# Mutations in a minibinder against an FrmR family regulator

The target is a DNA-binding FrmR family transcriptional regulator from Bacillales.

Target sequence: MVHHEQSDEHKENQHTRHSHHPDSVKKNLASRLNRIEGQIRGIKRMIECDTYCDDVITQIAATQSALNSVSKILLEGHLKGCVIDRIQEGDPEILDEFLTTVQKLMKK

Starting binder sequence: NRLRERLSSRGRRRLARLFRRLASRISDPADRARLARAGAAVIETLPDDPTGDEIWRTLFRASDDNDVDFFELISHFVDAIREF

Predicted complex (target, then binder):
């Protein structure tokens, strides 16, 4: 079994340090991230070509929106697949953990 | 500790007070009012024993209807649940 500290951080009674999402959600997220990677490469080329600043900023805003969508999908899956169950079980730490995660996504 | 217990009539009144207290920390009056209205809408319209889908959709609808940042709304809602 590969759940030993010498080779992996998986330990007995360490319930999970991994997210659990359906394979379809992971596939969708990977596709979105592939598109975002292309958007970033496009922004780099626009800067290299001295593209007008407003046009570059518009593309940056589009890329930020795309990343925000990835974050919402991840948060939705986490809420549905883990957080609700742990609340119902009376887990005392889940609300603090979830709040911390959400706060990372709030506008500054 | 269970969501159903927090979403009784008495529980919803307590959550509304907690949410309003948390929203009061926002300095801009218009932002404070929008957040307060969105939180009230969530607390009033959630079913008594909501599924994750129902929670998510209610939060999203409230943020959209009241022009409030979605993550700000869910953060304050979770914080109110935590402090209950």
């Amino acid at each position: 079994m590969v759940h030993h500290e010498q080779s992996d951080e998986h330990k007995e009674n360490q319930h999970t340090r991994h997210s659990h999402h359906p394979d379809s959600v992971k596939k969708n997220l990977a596709s979105r991230l592939n598109r975002i990677e292309g958007q970033i490469r496009g922004i780099k080329r626009m800067i290299e070509c001295d593209t007008y600043c407003d046009d570059v900023i518009t593309q940056i805003a589009a890329t930020q929106s795309a990343l925000n969508s990835v974050s919402k999908i991840l948060l939705e899956g986490h809420l549905k697949g883990c957080v609700i169950d742990r609340i119902q079980e009376g887990d005392p730490e889940i609300l603090d953990e979830f709040l911390t995660t959400v706060q990372k996504l709030m506008k500054k | 500790n269970r969501l159903r217990e927090r979403l009784s009539s008495r529980g919803r009144r307590r959550l509304a007070r907690l949410f309003r207290r948390l929203a009061s920390r926002i300095s801009d009056p218009a932002d404070r009012a929008r957040l307060a209205r969105a939180g009230a809408a969530v607390i009033e319209t959630l079913p008594d024993d909501p599924t994750g889908d129902e929670i998510w959709r209610t939060l999203f609808r409230a943020s959209d209807d009241n022009d409030v940042d979605f993550f700000e709304l869910i953060s304050h809602f979770v914080d109110a649940i935590r402090e209950f």

All structures and effects on binding come from computational prediction, not from measurement.

## Trial 1. Phe71 to Asn and Glu72 to Leu

In the starting design, the first parent, Phe71 on helix 5 lies against target Lys72, Leu75, Leu105 and Met106, and binder Glu72 also meets that methionine. Mutating them to Asn and Leu, respectively, gives a large predicted loss. The variant cannot be placed reliably on the target. Removing an aromatic ring from a mostly nonpolar patch is the likely cause, although the mutations are not separated.

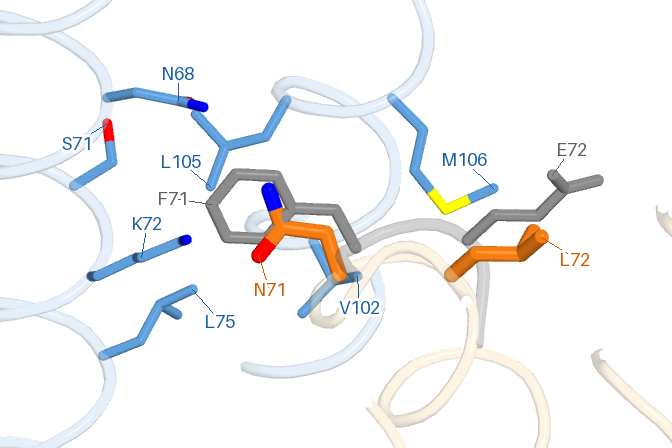
Phe71 to Asn and Glu72 to Leu, with old side chains in gray, new ones in orange and target residues, including Leu75, Leu105 and Met106, in blue. Here and below, any dashes link polar atoms that lie close in one sampled model; a bond that most other predictions lack is treated as absent in the text.

## Trial 2. Phe60 to Thr

Binder Phe60, on helix 4, has no consistent contact with the target. With Thr here, predicted affinity rises sharply, and the variant becomes the parent. Thr60 only grazes target Lys72, while binder Trp56 gains target Leu79 and binder Ile74 loses target Val102. These shifts hardly explain the gain, though removing a bulky ring may let helix 4 settle better.

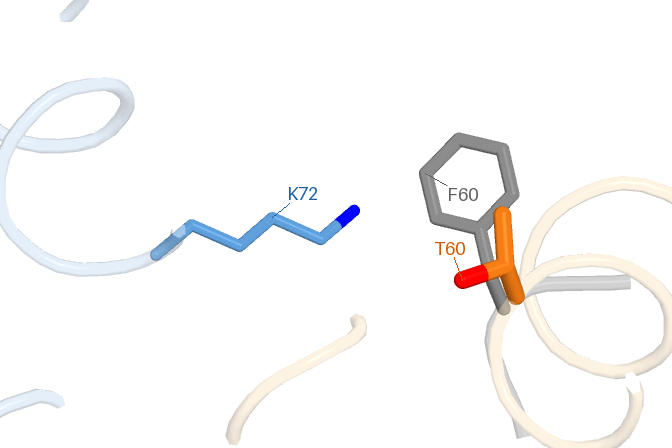
Phe60 to Thr beside target Lys72.

## Trial 3. Leu3 to Ile and Phe70 to Ile

Binder Leu3, on helix 1, brushes target Ile84, Ile87 and Gln88, while Phe70, on binder helix 5, rests against target Lys72. Changing both to Ile leaves predicted binding essentially unchanged, and the parent is kept. Ile3 sits more firmly against the same residues and Ile70 retains the lysine contact, suggesting that both sites accept other nonpolar shapes.

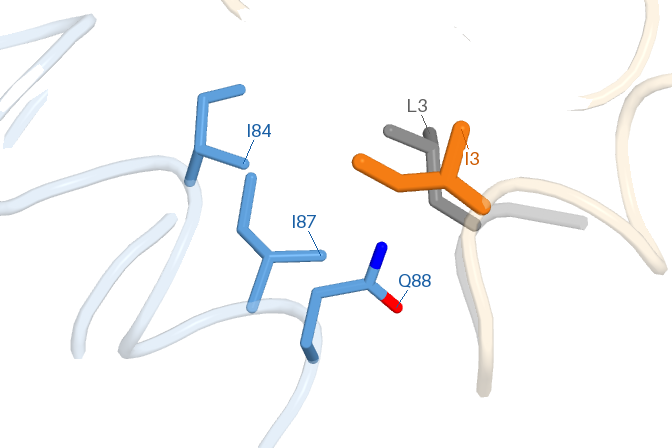
Leu3 to Ile with target Ile84, Ile87 and Gln88.

## Trial 4. Phe71 to Arg and Glu72 to Tyr

The parent's Phe71 contacts target Asn68, Lys72, Leu75, Leu105 and Met106, the last of which binder Glu72 just reaches. Predicted binding is greatly reduced by the Arg and Tyr pair. No dependable binding arrangement emerges. A positive charge among leucines and beside a lysine is probably unfavorable, but Tyr72 may contribute.

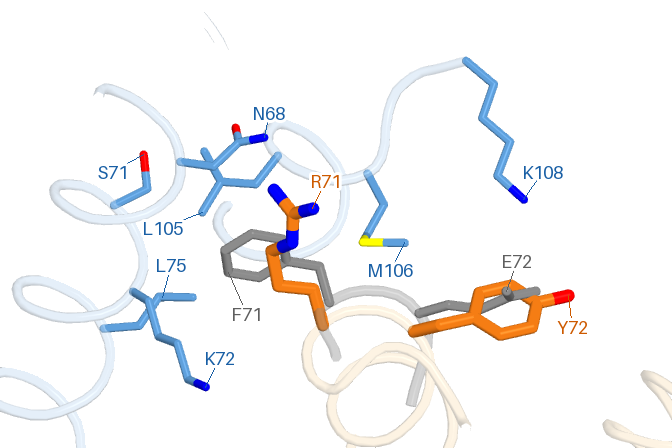
Phe71 to Arg and Glu72 to Tyr near target Lys72, Leu75, Leu105 and Met106.

## Trial 5. Arg2 to Lys and Phe71 to Trp

Lys replaces binder Arg2, which meets Gly90 in a target loop, and Trp replaces binder Phe71 on the patch around target Leu75. Predicted affinity falls steeply. Both new residues keep the old contacts, and Trp71 adds target Ser71 and a hydrogen bond to target Asn68. The contacts therefore do not explain the loss; the larger ring may fit poorly.

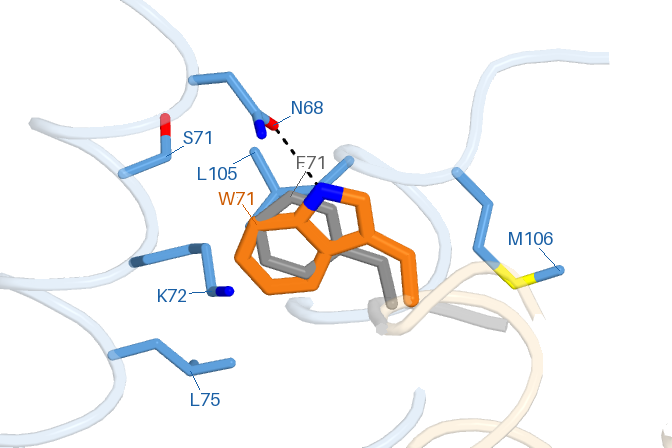
Phe71 to Trp among target Asn68, Ser71, Leu75 and Met106.

## Trial 6. Asp49 to Leu and Ile81 to Val

Asp49, in a binder loop, lightly touches target Gln88, and Ile81, on binder helix 5, leans on target Leu95. Together the mutations produce a large predicted loss. Leu49 has no lasting target contact, whereas Val81 still reaches the leucine. The shorter side chain may cover it less well, or the loop may need its aspartate.

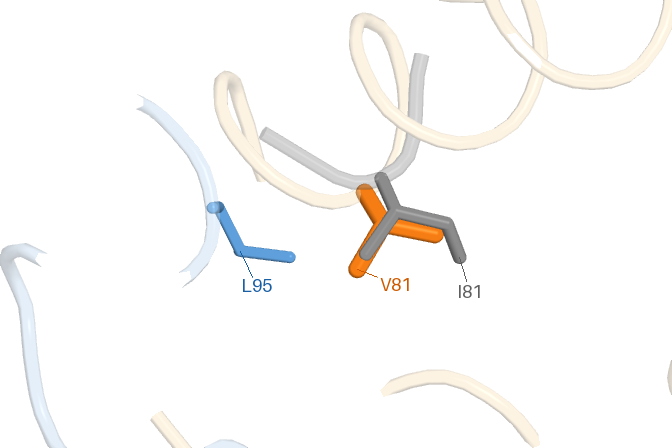
Ile81 to Val next to target Leu95.

## Trial 7. Asp79 to Glu

Binder Asp79, which lies against target Leu99 from helix 5, is lengthened to Glu. Predicted affinity stays about level, and the mutation is not retained. Glu79 meets the same leucine, and the extra reach apparently finds its charge no partner.

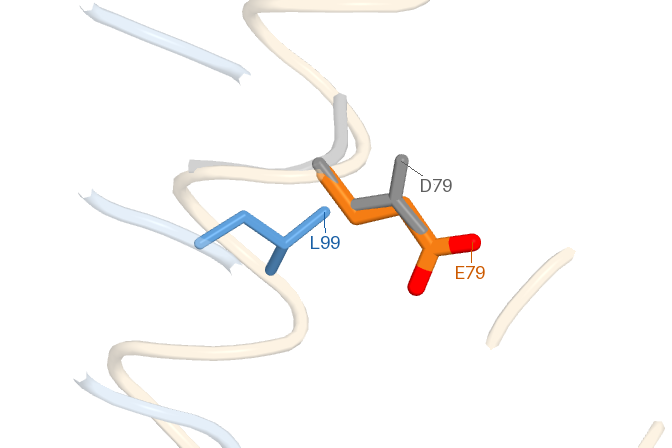
Asp79 to Glu beside target Leu99.

## Trial 8. Arg6 to Tyr and Gly52 to Asp

Binder Arg6, on helix 1, skims target Ile87 and Leu95, and binder Gly52, on helix 4, just reaches target Leu79, Lys80 and Ile84. With Tyr and Asp in their places, predicted binding is strongly reduced. Tyr6 keeps only a faint contact with Ile87. Asp52 presses against Lys80 and Ile84 and approaches target Asp85, so crowding and charge repulsion are plausible causes, though losing Arg6 could also matter.

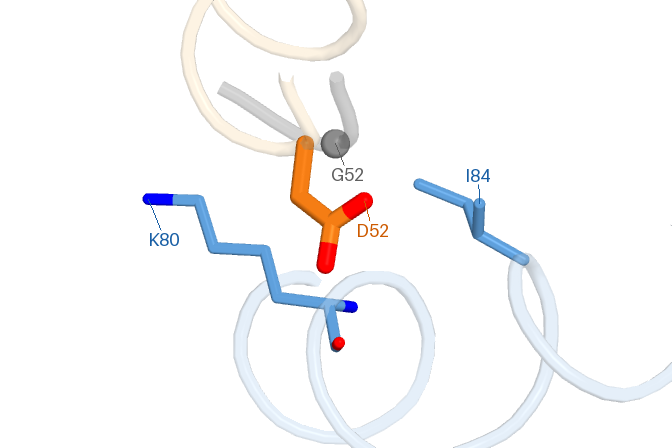
Gly52 to Asp with target Lys80 and Ile84.

## Trial 9. Arg82 to Val

On binder helix 5, Arg82 lies along target Leu95, Asp96 and Leu99 and forms a salt bridge with the aspartate. Mutation to Val alone brings a large predicted loss. Val82 keeps both leucine contacts but not the bridge, and binder Phe71 loses target Met106. Nonpolar contact here seems unable to replace the charge pair.

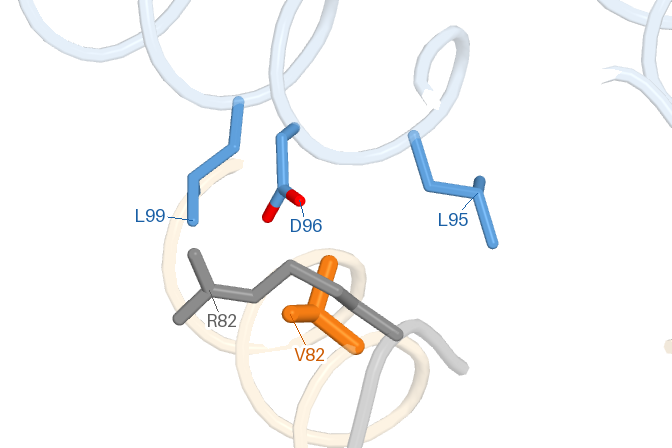
Arg82 to Val facing target Leu95, Asp96 and Leu99.

## Trial 10. Trp56 to Lys

Binder Trp56, on helix 4, spans target Lys72, Leu75, Glu76 and Leu79 and hydrogen bonds to the glutamate. When it becomes Lys, predicted affinity falls far below the parent's. The binder's placement becomes uncertain. Lysine could in principle pair with the glutamate, but its thin, flexible chain probably cannot cover the leucines as the broad indole ring does.

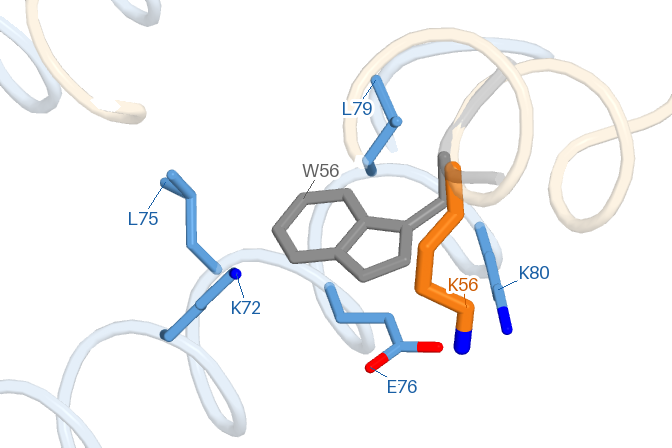
Trp56 to Lys, superimposed on the parent's pose, with target Lys72, Leu75, Glu76 and Leu79.

## Trial 11. Ser75 to Ala and Ile81 to Leu

Both sites lie on binder helix 5, with Ser75 against target Met106 and Ile81 against target Leu95. Predicted binding is improved, and both mutations pass into the new parent. Ala75 contacts target Val102 as well as Met106, and Leu81 stays on Leu95. Alanine suits nonpolar surroundings, and both new residues favor helices more than the old ones, so either mutation could account for the gain.

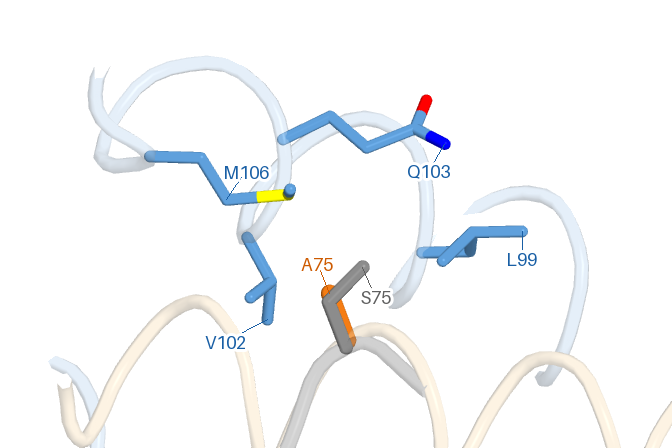
Ser75 to Ala near target Leu99, Val102, Gln103 and Met106.

## Trial 12. Phe71 to Tyr and Asp79 to Val

Binder Phe71, bordered by target Asn68, Lys72, Leu75, Leu105 and Met106, becomes Tyr, and binder Asp79, on target Leu99, becomes Val. There is no appreciable change in predicted binding, so the parent stands. Tyr71 hydrogen bonds to Asn68 and keeps the leucines and methionine, but loses Lys72. The patch appears to accept a ring of phenylalanine's size, with no evident benefit from the hydroxyl.

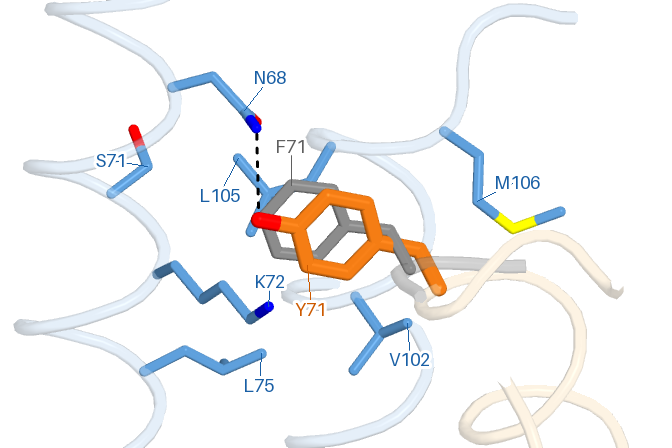
Phe71 to Tyr among target Asn68, Leu75, Leu105 and Met106.

## Trial 13. Leu3 to Ser and Trp56 to Tyr

In this parent, Leu3 makes a backbone hydrogen bond to target Gln88, and Trp56 still covers target Leu75 and Leu79 while bonding to Glu76. Introducing Ser and Tyr causes a large predicted loss. The complex has no trustworthy geometry. Tyrosine may be too small to replace the indole, and serine removes nonpolar surface from helix 1, but their shares are unknown.

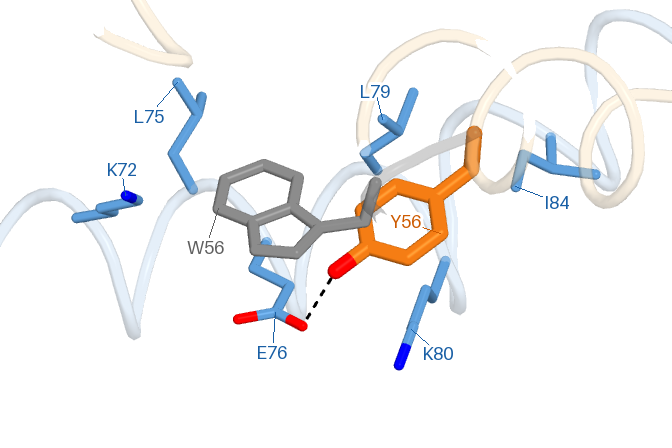
Trp56 to Tyr with target Leu75, Glu76 and Leu79.

## Trial 14. Asp79 to Ala

Binder Asp79, still against target Leu99, is trimmed to Ala. Predicted affinity holds roughly steady, and the parent remains. Ala79 preserves the contact, although binder Arg82 loses its own with that leucine. Alongside the Glu and Val variants, this suggests that position 79 needs neither a charge nor a particular length.

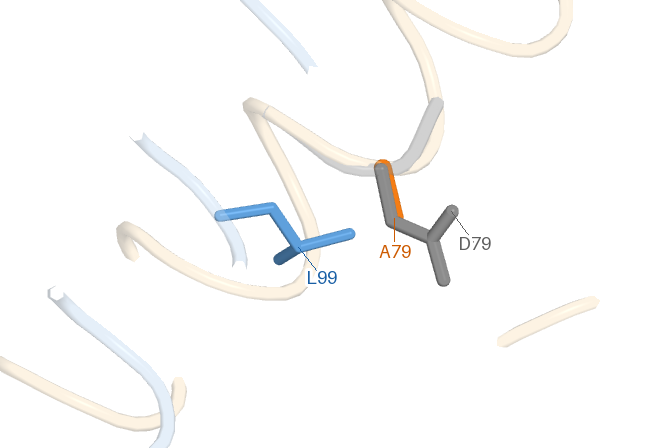
Asp79 to Ala beside target Leu99.

## Trial 15. Phe70 to Leu and Phe84 to Gln

Binder Phe70 rests on target Lys72, whereas the binder's terminal Phe84 has no regular partner on the target. Replacing them with Leu and Gln yields a predicted gain, and this variant becomes the parent. Leu70 keeps the lysine contact, and Gln84 stays off the interface.

Elsewhere, binder Arg2 gains target Ile87, and binder Leu3 settles against target Ile84 and Gln88. Binder Trp56 loses target Lys72 and its hydrogen bond to Glu76, and binder Phe71 loses target Asn68. A shift in seating that favors helix 1 may underlie the gain, which cannot be assigned to either mutation.

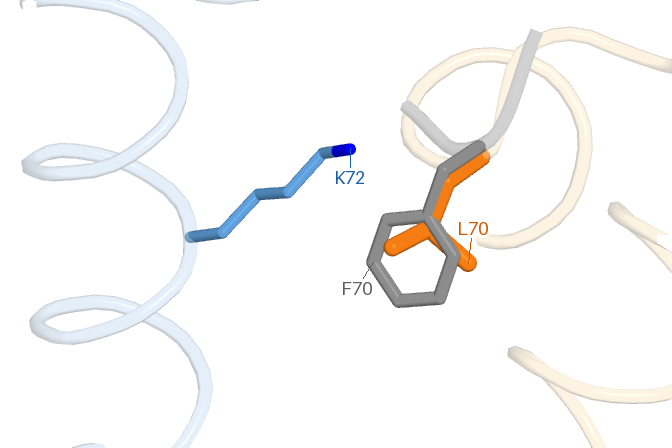
Phe70 to Leu next to target Lys72.

## Trial 16. Asp49 to His and Phe71 to Trp

Binder Asp49 now hydrogen bonds to target Gln88, and binder Phe71 contacts target Ser71, Lys72, Leu75, Leu105 and Met106. With His and Trp substituted, predicted binding is markedly reduced. Trp71 again bonds to target Asn68, but binder His49, Asn1 and Arg2 all lack the parent's contacts with Gln88. An oversized ring would agree with trial 5, and a need for Asp49 with trial 6, so both explanations remain open.

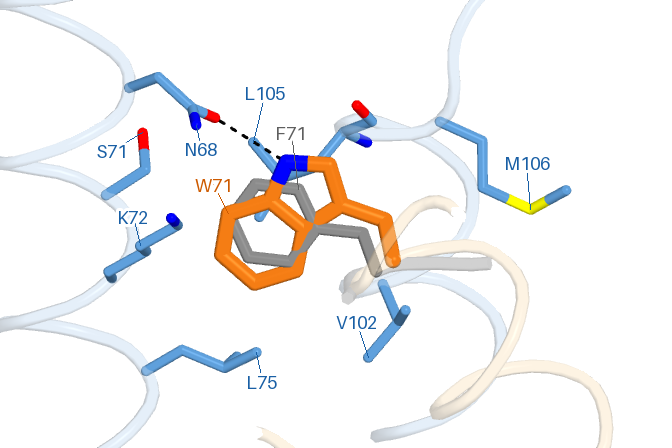
Phe71 to Trp near target Asn68, Leu75, Leu105 and Met106.

## The best design and what the predictions favor

The best design comes from trial 15, with a large predicted gain over the start. It carries Phe60 to Thr, Phe70 to Leu, Ser75 to Ala, Ile81 to Leu and Phe84 to Gln.

Final binder sequence: NRLRERLSSRGRRRLARLFRRLASRISDPADRARLARAGAAVIETLPDDPTGDEIWRTLTRASDDNDVDLFELIAHFVDALREQ

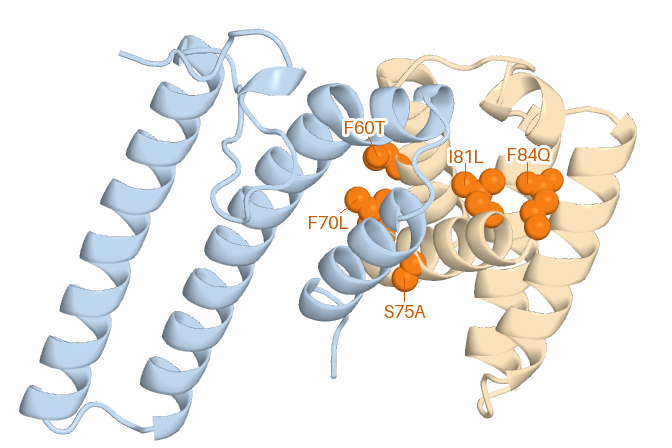
The final complex, with the target in pale blue, the binder in pale orange and side chains that differ from the start as orange spheres.

The predictions favor a binder that covers the target's nonpolar helical surface with well-sized side chains: Trp56 over target Leu75 and Leu79, and Phe or Tyr at 71 against target Leu75, Leu105 and Met106. Binder Ile55, Ile74, Ala75, Val78 and Leu81 extend this surface. Binder Arg82 supplies a salt bridge to target Asp96, while Asp49 and the binder's N-terminus engage target Gln88. Thr is preferred to Phe at binder position 60, position 70 accepts aliphatic residues, and position 79 is permissive.

The clearest changes to avoid in the binder are giving up the indole at 56 or the positive charge at 82. Paired mutations also argue, less directly, against Asn, Arg or Trp at 71, an acid at 52, and replacing Asp49.